Fitting an antibody to an ArsC family reductase

This site poses a mixed chemical problem. On the target, an ArsC family reductase from Gammaproteobacteria, greasy side chains lie among acidic and basic ones across helices and neighboring loops. A binder has to cover the nonpolar parts without stranding a charge away from water or a partner. Every structure and binding effect described here is computed, and none is measured.

The target sequence is: MILYGIKNCDTVKKARKWLEQNEHAFEFHDFRQDGLTEQQVENWAKLIGWETLFNKRSTSYRALADDVKASLNEASAIKLMTEQPTLIKRPVLERDNQIINGFKADSYQAWLNQ

The starting antibody Fv is: VH: QVQLVQSGAEVKKPGSSVKVSCKASGGRSKLLLASWVRQAPGQGLEWMGWIFAIVDIANYAQKFQGRVIITADESSNTAYMELNSLKSEDTAVYYCAKQTLLFDEDNEDSGVLALDIWGQGTMVTVSS VL: DIVLTQTPLSLPVSLGDQASISCRSSQSLVNSDGNTPLHWYLQKPGQSPKLLIYKVSNRFSGVPDRFSGSGSGTDFTLKISRVEAEDLGVYFCSQDFPNRPTTFGAGTKLELK

A model of the two together, with the target as the first chain:
């Protein structure tokens, strides 16, 4: 199981703590230290949809001009998330070629019991 | 670290045009968001416009609307600024600058845009 | 456009002096997300501007701790605790408020008296 994110992100810290406390084995992948490829983001977008993957509530998104925001589509969003990983709704938890993103304890418990 | 390298100085006649290039090299970052800023001799800084290269959208300061065209070539990581209908008051150093999202150390949701890396500048002299 | 007014426009100093530069905005720079995109640049003679302080008070990489930024809303200050020769030049404040043109103050020339 791989947990992807940015190590200093609050939701990522909460997810790591929850997985440890509930004795789930995982590897942590930091986007900034360990890298992120466009192919990886594209694969995630195919699994859950780019709009679910994309964090429109982030300050990274709010820093964009309105006409830039209005022009986004799947292709441009994938490129932008690759270059600016703070635009990804974090963390991303991957198991057996399936993912969930964001952290809620109830969602993690339900997903891991599948 | 990324460096911005601009094309060389130019001498132009009134009524002509100039096109200045700005190539990002070094590091792994693409030139996603670039601004052009000029400085007349002995004067302050004047923002001309920006381009967001991924979606090929440019915005211009009202003063330059209709005279400036800012473009980018994603494959060469290069931005361009073309200024048309040159006048003697357009004599200035023209800078490109990369806009980057900067954060507080402990808060990845605290980002603001800033012009963190500047090119060396390109002197454009418009003489009659 | 958001107007930034810097005072003073010229600041003669002796080396070792404390220096203080003001930047006043025509409107609040607090964005809806709570961030304040107010920045300071130093342009040394014959050089490009360089980022000094971002987001009011954050020192950019490599900037000495004798530089500090403060302020909120419309009123901002850059302070140099002890001026060194390498600090001489023109200081600009700027704002990068979303969906608006980037604007700069007119500059403050820090020079030897």
């Amino acid at each position: 199981m791989i947990l992807y994110g940015i190590k200093n992100c609050d939701t990522v810290k909460k997810a790591r703590k929850w997985l440890e406390q509930n004795e789930h084995a995982f590897e942590f992948h930091d986007f900034r230290q360990d890298g992120l490829t466009e192919q990886q983001v594209e694969n995630w977008a195919k699994l859950i949809g780019w709009e679910t993957l994309f964090n429109k509530r982030s300050t990274s998104y709010r820093a964009l001009a309105d006409d830039v925001k209005a022009s986004l589509n799947e292709a441009s969003a994938i490129k932008l998330m690759t270059e600016q990983p703070t635009l990804i709704k974090r963390p991303v938890l991957e198991r057996d070629n399936q993912i969930i993103n964001g952290f809620k304890a109830d969602s993690y418990q339900a997903w891991l019991n599948q | 670290q990324v460096q911005l390298v601009q094309s060389g100085a130019e001498v132009k006649k009134p009524g002509s045009s100039v096109k200045v290039s700005c190539k990002a090299s070094g590091g792994r970052s693409k030139l996603l968001l670039a601004s052009w800023v000029r400085q007349a001799p002995g004067q302050g800084l004047e923002w001309m416009g920006w381009i967001f290269a991924i979606v090929d959208i440019a915005n211009y300061a009202q003063k330059f609307q209709g005279r400036v065209i800012i473009t980018a070539d994603e494959s060469s990581n290069t931005a361009y600024m073309e200024l048309n209908s040159l006048k003697s008051e357009d004599t200035a150093v023209y800078y490109c600058a990369k806009q980057t999202l900067l954060f507080d150390e402990d808060n990845e949701d605290s980002g603001v845009l800033a012009l963190d890396i500047w090119g060396q500048g390109t002197m454009v002299t418009v003489s009659s | 456009d958001i107007v930034l007014t810097q005072t003073p426009l010229s600041l003669p100093v002796s080396l070792g002096d404390q220096a203080s530069i003001s930047c006043r905005s025509s409107q609040s720079l607090v964005n809806s997300d709570g961030n304040t995109p107010l920045h300071w640049y130093l342009q040394k003679p014959g050089q490009s501007p360089k980022l000094l302080i971002y987001k009011v008070s954050n020192r950019f990489s490599g900037v000495p701790d004798r530089f500090s930024g403060s302020g909120s809303g419309t009123d901002f200050t850059l302070k140099i605790s002890r001026v060194e020769a390498e600090d001489l030049g023109v200081y600009f404040c700027s704002q990068d408020f979303p969906n608006r043109p980037t604007t700069f103050g007119a500059g403050t020339k820090l020079e030897l008296k």

Numbering runs sequentially along each chain. Antibody residues carry the label VH or VL, and unlabeled residues belong to the target. At the start, CDR-H2 lies against V68 and L80, CDR-H3 reaches toward R32 and R90, and VL touches T59, A65 and D66. Each candidate is made from the best design so far, the template, and compared with it.

What does VL D33->W + VL N35->D do to predicted binding? It strengthens it, and this candidate becomes the template. In CDR-L1, VL D33 rests only on T59, whereas tryptophan spreads over T59, R62 and A63. Position VL 35 just grazes T59 with either side chain. Elsewhere, VH E108 gains contact with N8, VH L32 leaves E83, and VH D109 comes close to the like charge of D10. The ring's wider coverage may help, but the two mutations cannot be credited separately.

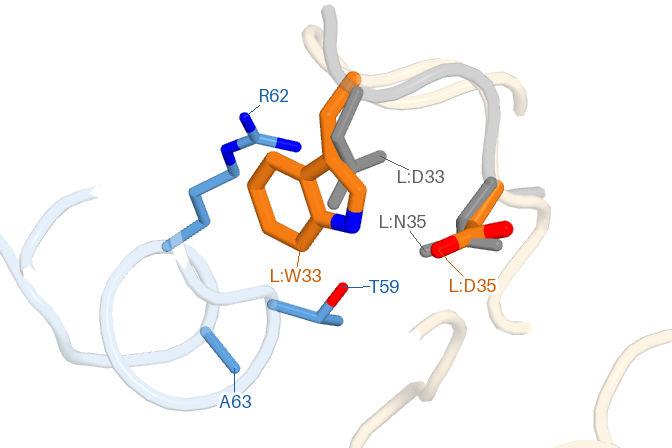
VL D33->W + VL N35->D beside the target's T59, R62 and A63, with old side chains in gray, new ones in orange and target residues in blue. The close-ups each come from a single predicted structure, whose polar contacts are dashed; the text goes by what most predictions agree on, which may be fewer bonds.

What happens if we go with VH R28->Y + VH S29->Q? Predicted binding gets weaker, so the template stays. In CDR-H1, tyrosine settles against G35, which arginine only brushes, while glutamine remains as marginal to E83 as serine. However, VH L32 trades L80 for E83, and VH E108 loses its packing against I6 and N8. A new contact at the rim apparently fails to pay for these shifts.

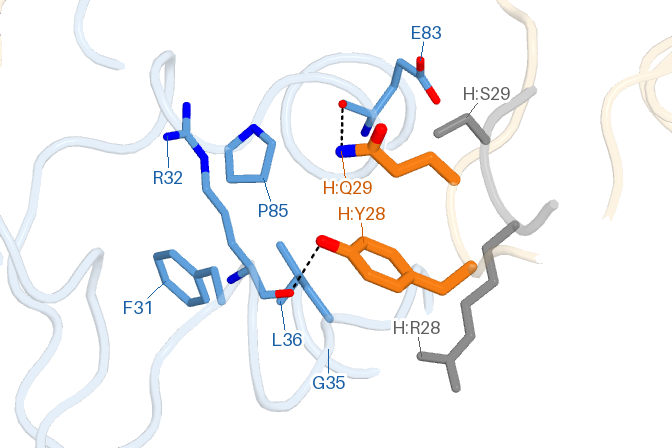
VH R28->Y + VH S29->Q with the target's F31, R32, G35, L36, E83 and P85.

Does VH K30->H + VH I57->Q represent an improvement? No, it is a predicted regression and is dropped. Histidine in CDR-H1 keeps the backbone hydrogen bond to E83 but lacks the lysine's packing. In CDR-H2, glutamine stays against D67 and finds a hydrogen bond to S71, but gives up the isoleucine's contact with V68. Nearby, VH F52 loses L64, VH I54 loses L80 and VH V55 loses V68. This suggests a loosened hydrophobic cluster, though either mutation could contribute.

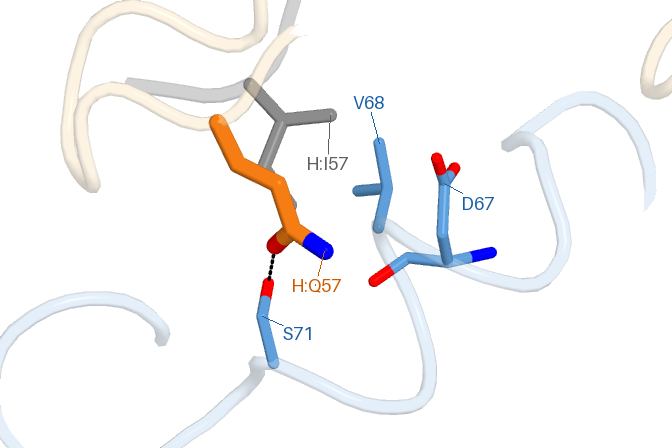
VH I57->Q beside the target's D67, V68 and S71.

How does VH E105->L + VH D106->Q change binding? It leaves predicted binding about as is, and the template is retained. Both acidic CDR-H3 residues only skim N8. Leucine does the same, and glutamine makes no lasting contact. Removing these charges probably matters little because neither has a close partner on the target in this template.

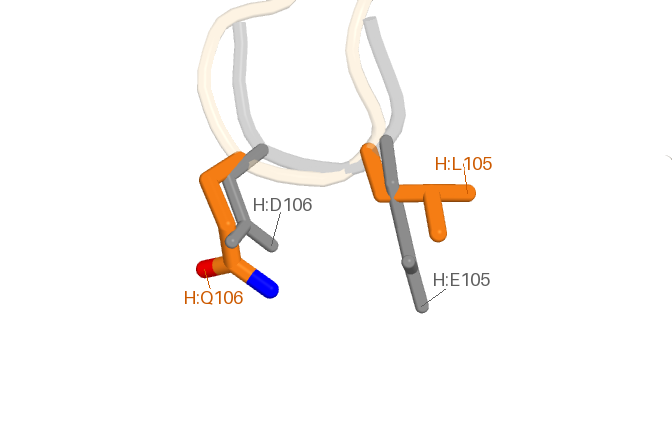
VH E105->L + VH D106->Q, with no target residue close enough to be drawn.

Is VH V55->W an upgrade or a downgrade? It is a large predicted downgrade and is discarded. The compact valine in CDR-H2 sits against V68, but with tryptophan the complex has no reliable modelled arrangement, so new contacts cannot be read. A plausible inference is that the rigid double ring is too bulky for the space beside that helix.

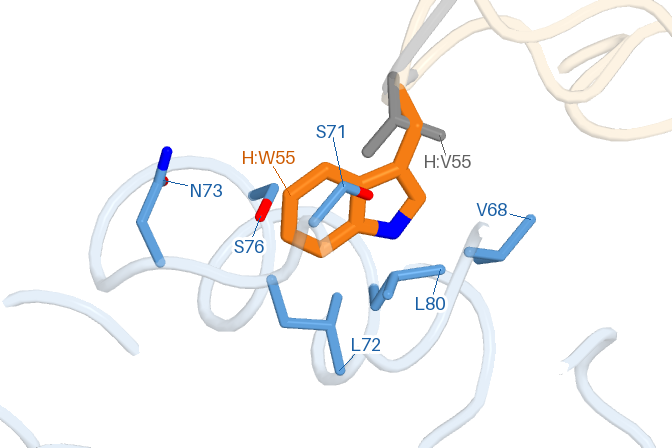
VH V55->W laid onto the template's pose, near the target's V68, S71, L72, S76 and L80.

What does VL N58->K do to binding? It is predicted to strengthen it, and the mutation is carried forward. Neither side chain at this CDR-L2 position touches the target consistently. The differences appear in CDR-H3, where VH L101 gains T59 and VH E108 forms a salt bridge with R90 while leaving I6 and N8. VH L32 also loses L80. The effect seems indirect, and these mixed changes do not clearly explain it.

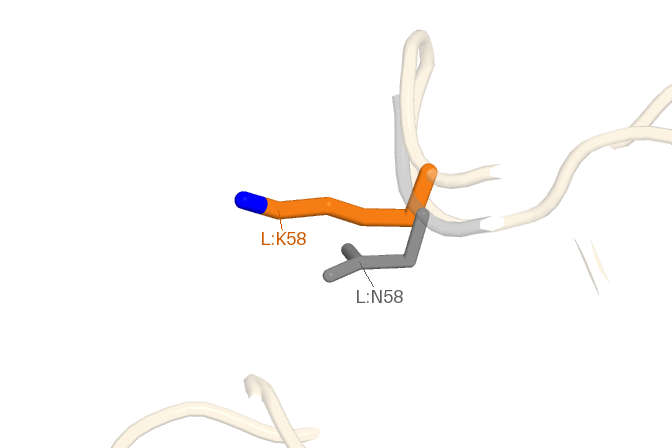
VL N58->K, with no target residue near enough to be shown.

What happens to binding if we go with VH F52->N? It gets far weaker in the prediction, and the template stands. The phenylalanine in CDR-H2 spans L64, V68 and L80, whereas asparagine reaches only V68. A short, polar amide probably leaves the leucines uncovered and offers little to a surface made of hydrocarbon.

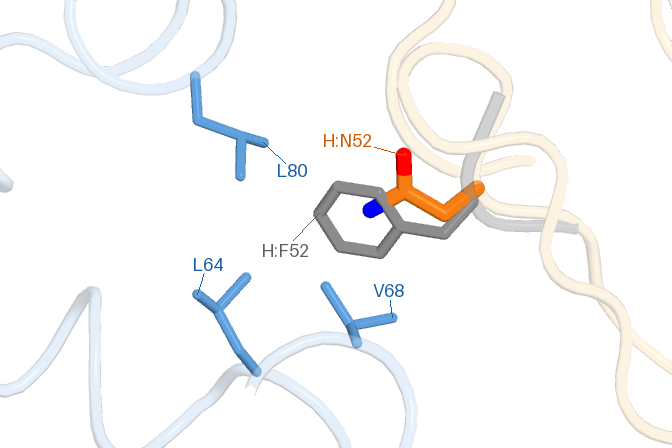
VH F52->N facing the target's L64, V68 and L80.

Is VH F52->I an improvement in binding? No, it is a large predicted regression and is set aside. Isoleucine preserves nonpolar character, yet the ring's contacts with L64, V68 and L80 give way to a complex that cannot be placed with confidence. Hydrophobicity alone appears insufficient, perhaps because a shorter, branched side chain cannot stand in for a broad, flat ring.

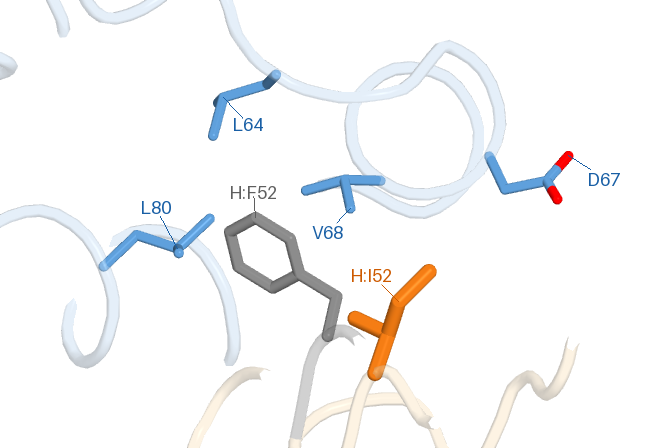
VH F52->I near the target's L64, D67, V68 and L80.

How does VH K30->V + VH F52->R change binding? It erodes predicted binding, so neither mutation is kept. Valine scarcely reaches E83, losing the lysine's packing and backbone hydrogen bond. Arginine holds V68 but not L64 or L80. VH W50 also leaves V68, VH L101 leaves T59, and VH N59 loses its hydrogen bond to D67. A new salt bridge from VH K98 to E83 may cushion these losses, but the share of each mutation is unknown.

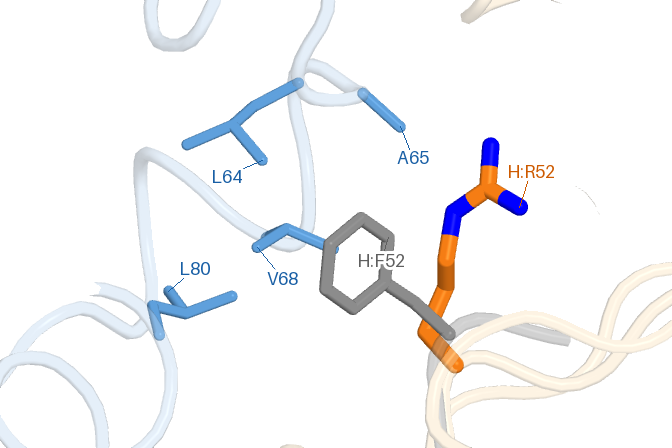
VH F52->R beside the target's L64, A65, V68 and L80.

For binding, is VH F52->L an upgrade or a downgrade? The prediction is a steep downgrade, and phenylalanine stays. Leucine keeps V68 but misses L64 and L80. Other contacts go too: VH V55 with V68, VH L101 with T59, and VL P98 with A63. None of the replacements examined here is seen to bridge both target leucines, which suggests that the ring's size and shape help seat the whole antibody.

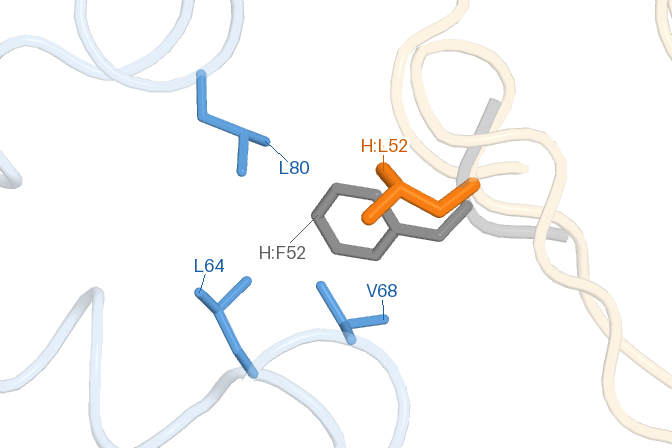
VH F52->L against the target's L64, V68 and L80.

What does VL D96->V do to binding? It strengthens predicted binding and gives the new template. This CDR-L3 position makes no persistent target contact before or after, so the contacts offer no explanation. Replacing a carboxylate with a small nonpolar group might steady the loop, but that is conjecture.

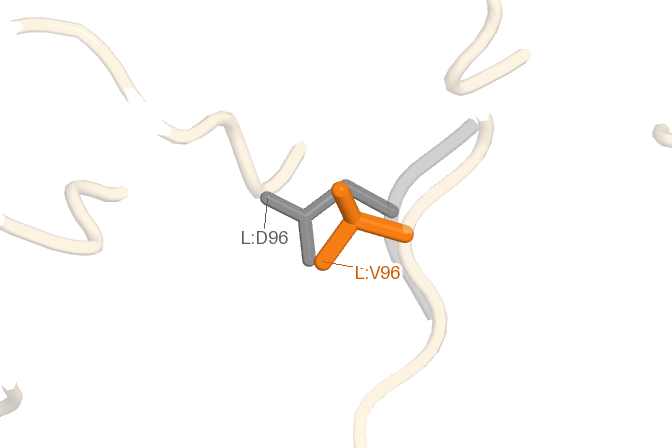
VL D96->V, with no target residue within drawing range.

What happens if we go with VH K30->L + VL P98->Y? Predicted binding gets much weaker, and the template is unchanged. Leucine keeps the lysine's packing on E83 and adds a backbone hydrogen bond. In CDR-L3, tyrosine extends the proline's contact with A63 to L64. But neighboring VL N99 loses its hydrogen bonds to the side chain and backbone of D66, and VH F103 leaves T59. The rigid proline may hold VL N99 in position, although this pair does not isolate its role.

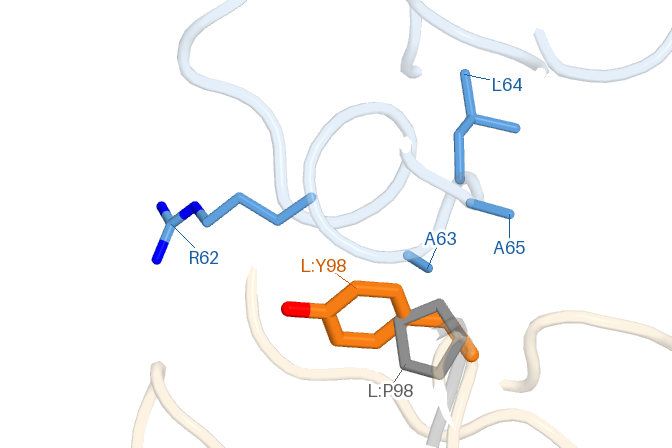
VL P98->Y beside the target's R62, A63, L64 and A65.

Does VH V55->L + VL W33->D represent an improvement? No, predicted binding is about the same, and the candidate is not adopted. Leucine keeps V68 and extends to S71 and S76, so this position seems to accept modest, flexible growth. The restored aspartate stays against T59 and R62, giving up the tryptophan's contact with A63 but forming a salt bridge with R62. Elsewhere, VH L32 moves from E83 to L80, VH E108 engages N8, and VH L101 and VH F103 leave T59. The gains and losses may simply cancel.

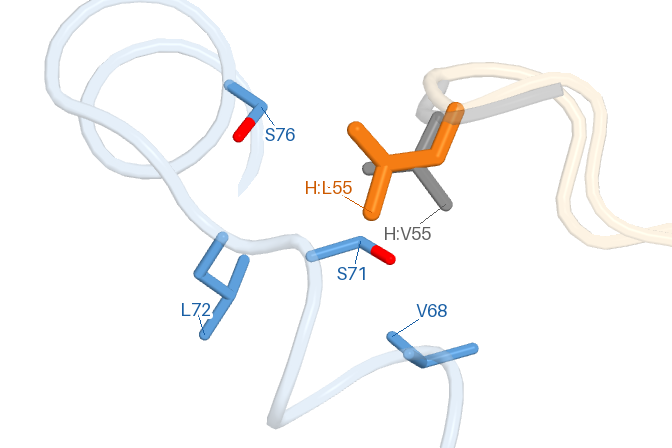
VH V55->L near the target's V68, S71, L72 and S76.

How does VH L33->Q + VL W33->D change binding? It boosts predicted binding, and both mutations enter the template. In CDR-H1, neither leucine nor glutamine steadily touches the target. The VL aspartate again exchanges packing on A63 for a salt bridge with R62. VH L32 gains L80, VH D109 gains C9, and VH E108 forms a backbone hydrogen bond with N8 while losing its bridge to R90. VH F103 leaves T59. Since the previous candidate has the same aspartate without improving, its companion mutation seems to matter, but neither is tested alone.

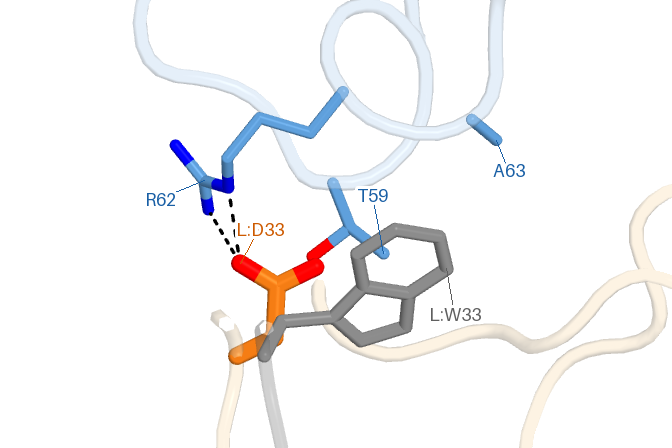
VL W33->D beside the target's T59, R62 and A63.

Is VH E108->V an upgrade or a downgrade? Neither; it is predicted to be a sideways move, so glutamate remains. Valine keeps the contact with I6 and adds C9, but lacks the salt bridge to R32 and the backbone hydrogen bond to N8. VH D109 also loses C9 and its hydrogen bond to the D10 backbone, and VL D33 leaves T59. These polar links may add little overall, since forming them costs interactions with water.

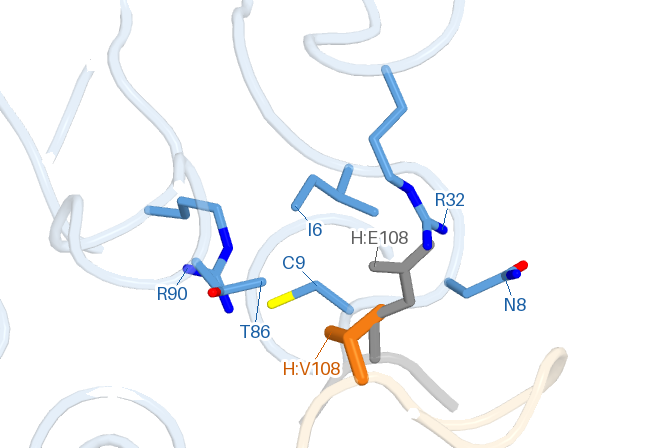
VH E108->V among the target's I6, N8, C9, R32, T86 and R90.

The best design overall is therefore the template formed by VH L33->Q + VL W33->D. It differs from the start by VH L33->Q + VL N35->D + VL N58->K + VL D96->V, with VL 33 back at its original aspartate. It is predicted to bind far better than the start, through a confidently modelled interface, even though none of these four positions is a main point of contact.

Its sequence is: VH: QVQLVQSGAEVKKPGSSVKVSCKASGGRSKLLQASWVRQAPGQGLEWMGWIFAIVDIANYAQKFQGRVIITADESSNTAYMELNSLKSEDTAVYYCAKQTLLFDEDNEDSGVLALDIWGQGTMVTVSS VL: DIVLTQTPLSLPVSLGDQASISCRSSQSLVNSDGDTPLHWYLQKPGQSPKLLIYKVSKRFSGVPDRFSGSGSGTDFTLKISRVEAEDLGVYFCSQVFPNRPTTFGAGTKLELK

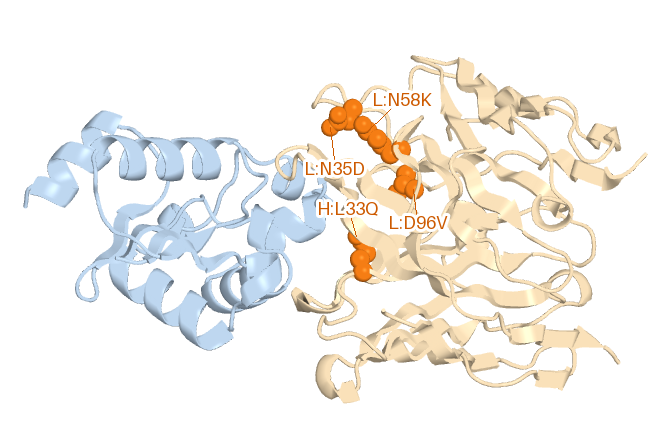
The whole final complex, with the target in pale blue, the binder in pale orange and side chains that differ from the start as orange spheres.

For this target, the predictions favor above all a well-fitted hydrophobic cover over L64, V68 and L80. Phenylalanine at VH 52 is its center, flanked by VH W50, VH I54, VH I57 and a modest aliphatic side chain at VH 55. Around it, the favored design has VH K30 and VH L32 against E83, VL P98 holding A63 beside the hydrogen bonds from VL N99 to D66, and acidic partners for basic residues: VL D33 for R62 and framework VH E74 for K79. The chemistry at VH 105, VH 106 and VH 108 appears more forgiving, and positions outside the contact surface are worth exploring. The predictions argue against asparagine, isoleucine or leucine at VH 52, and probably arginine, against tryptophan at VH 55, and against new contacts that come at the expense of the hydrophobic cluster or the hold on D66.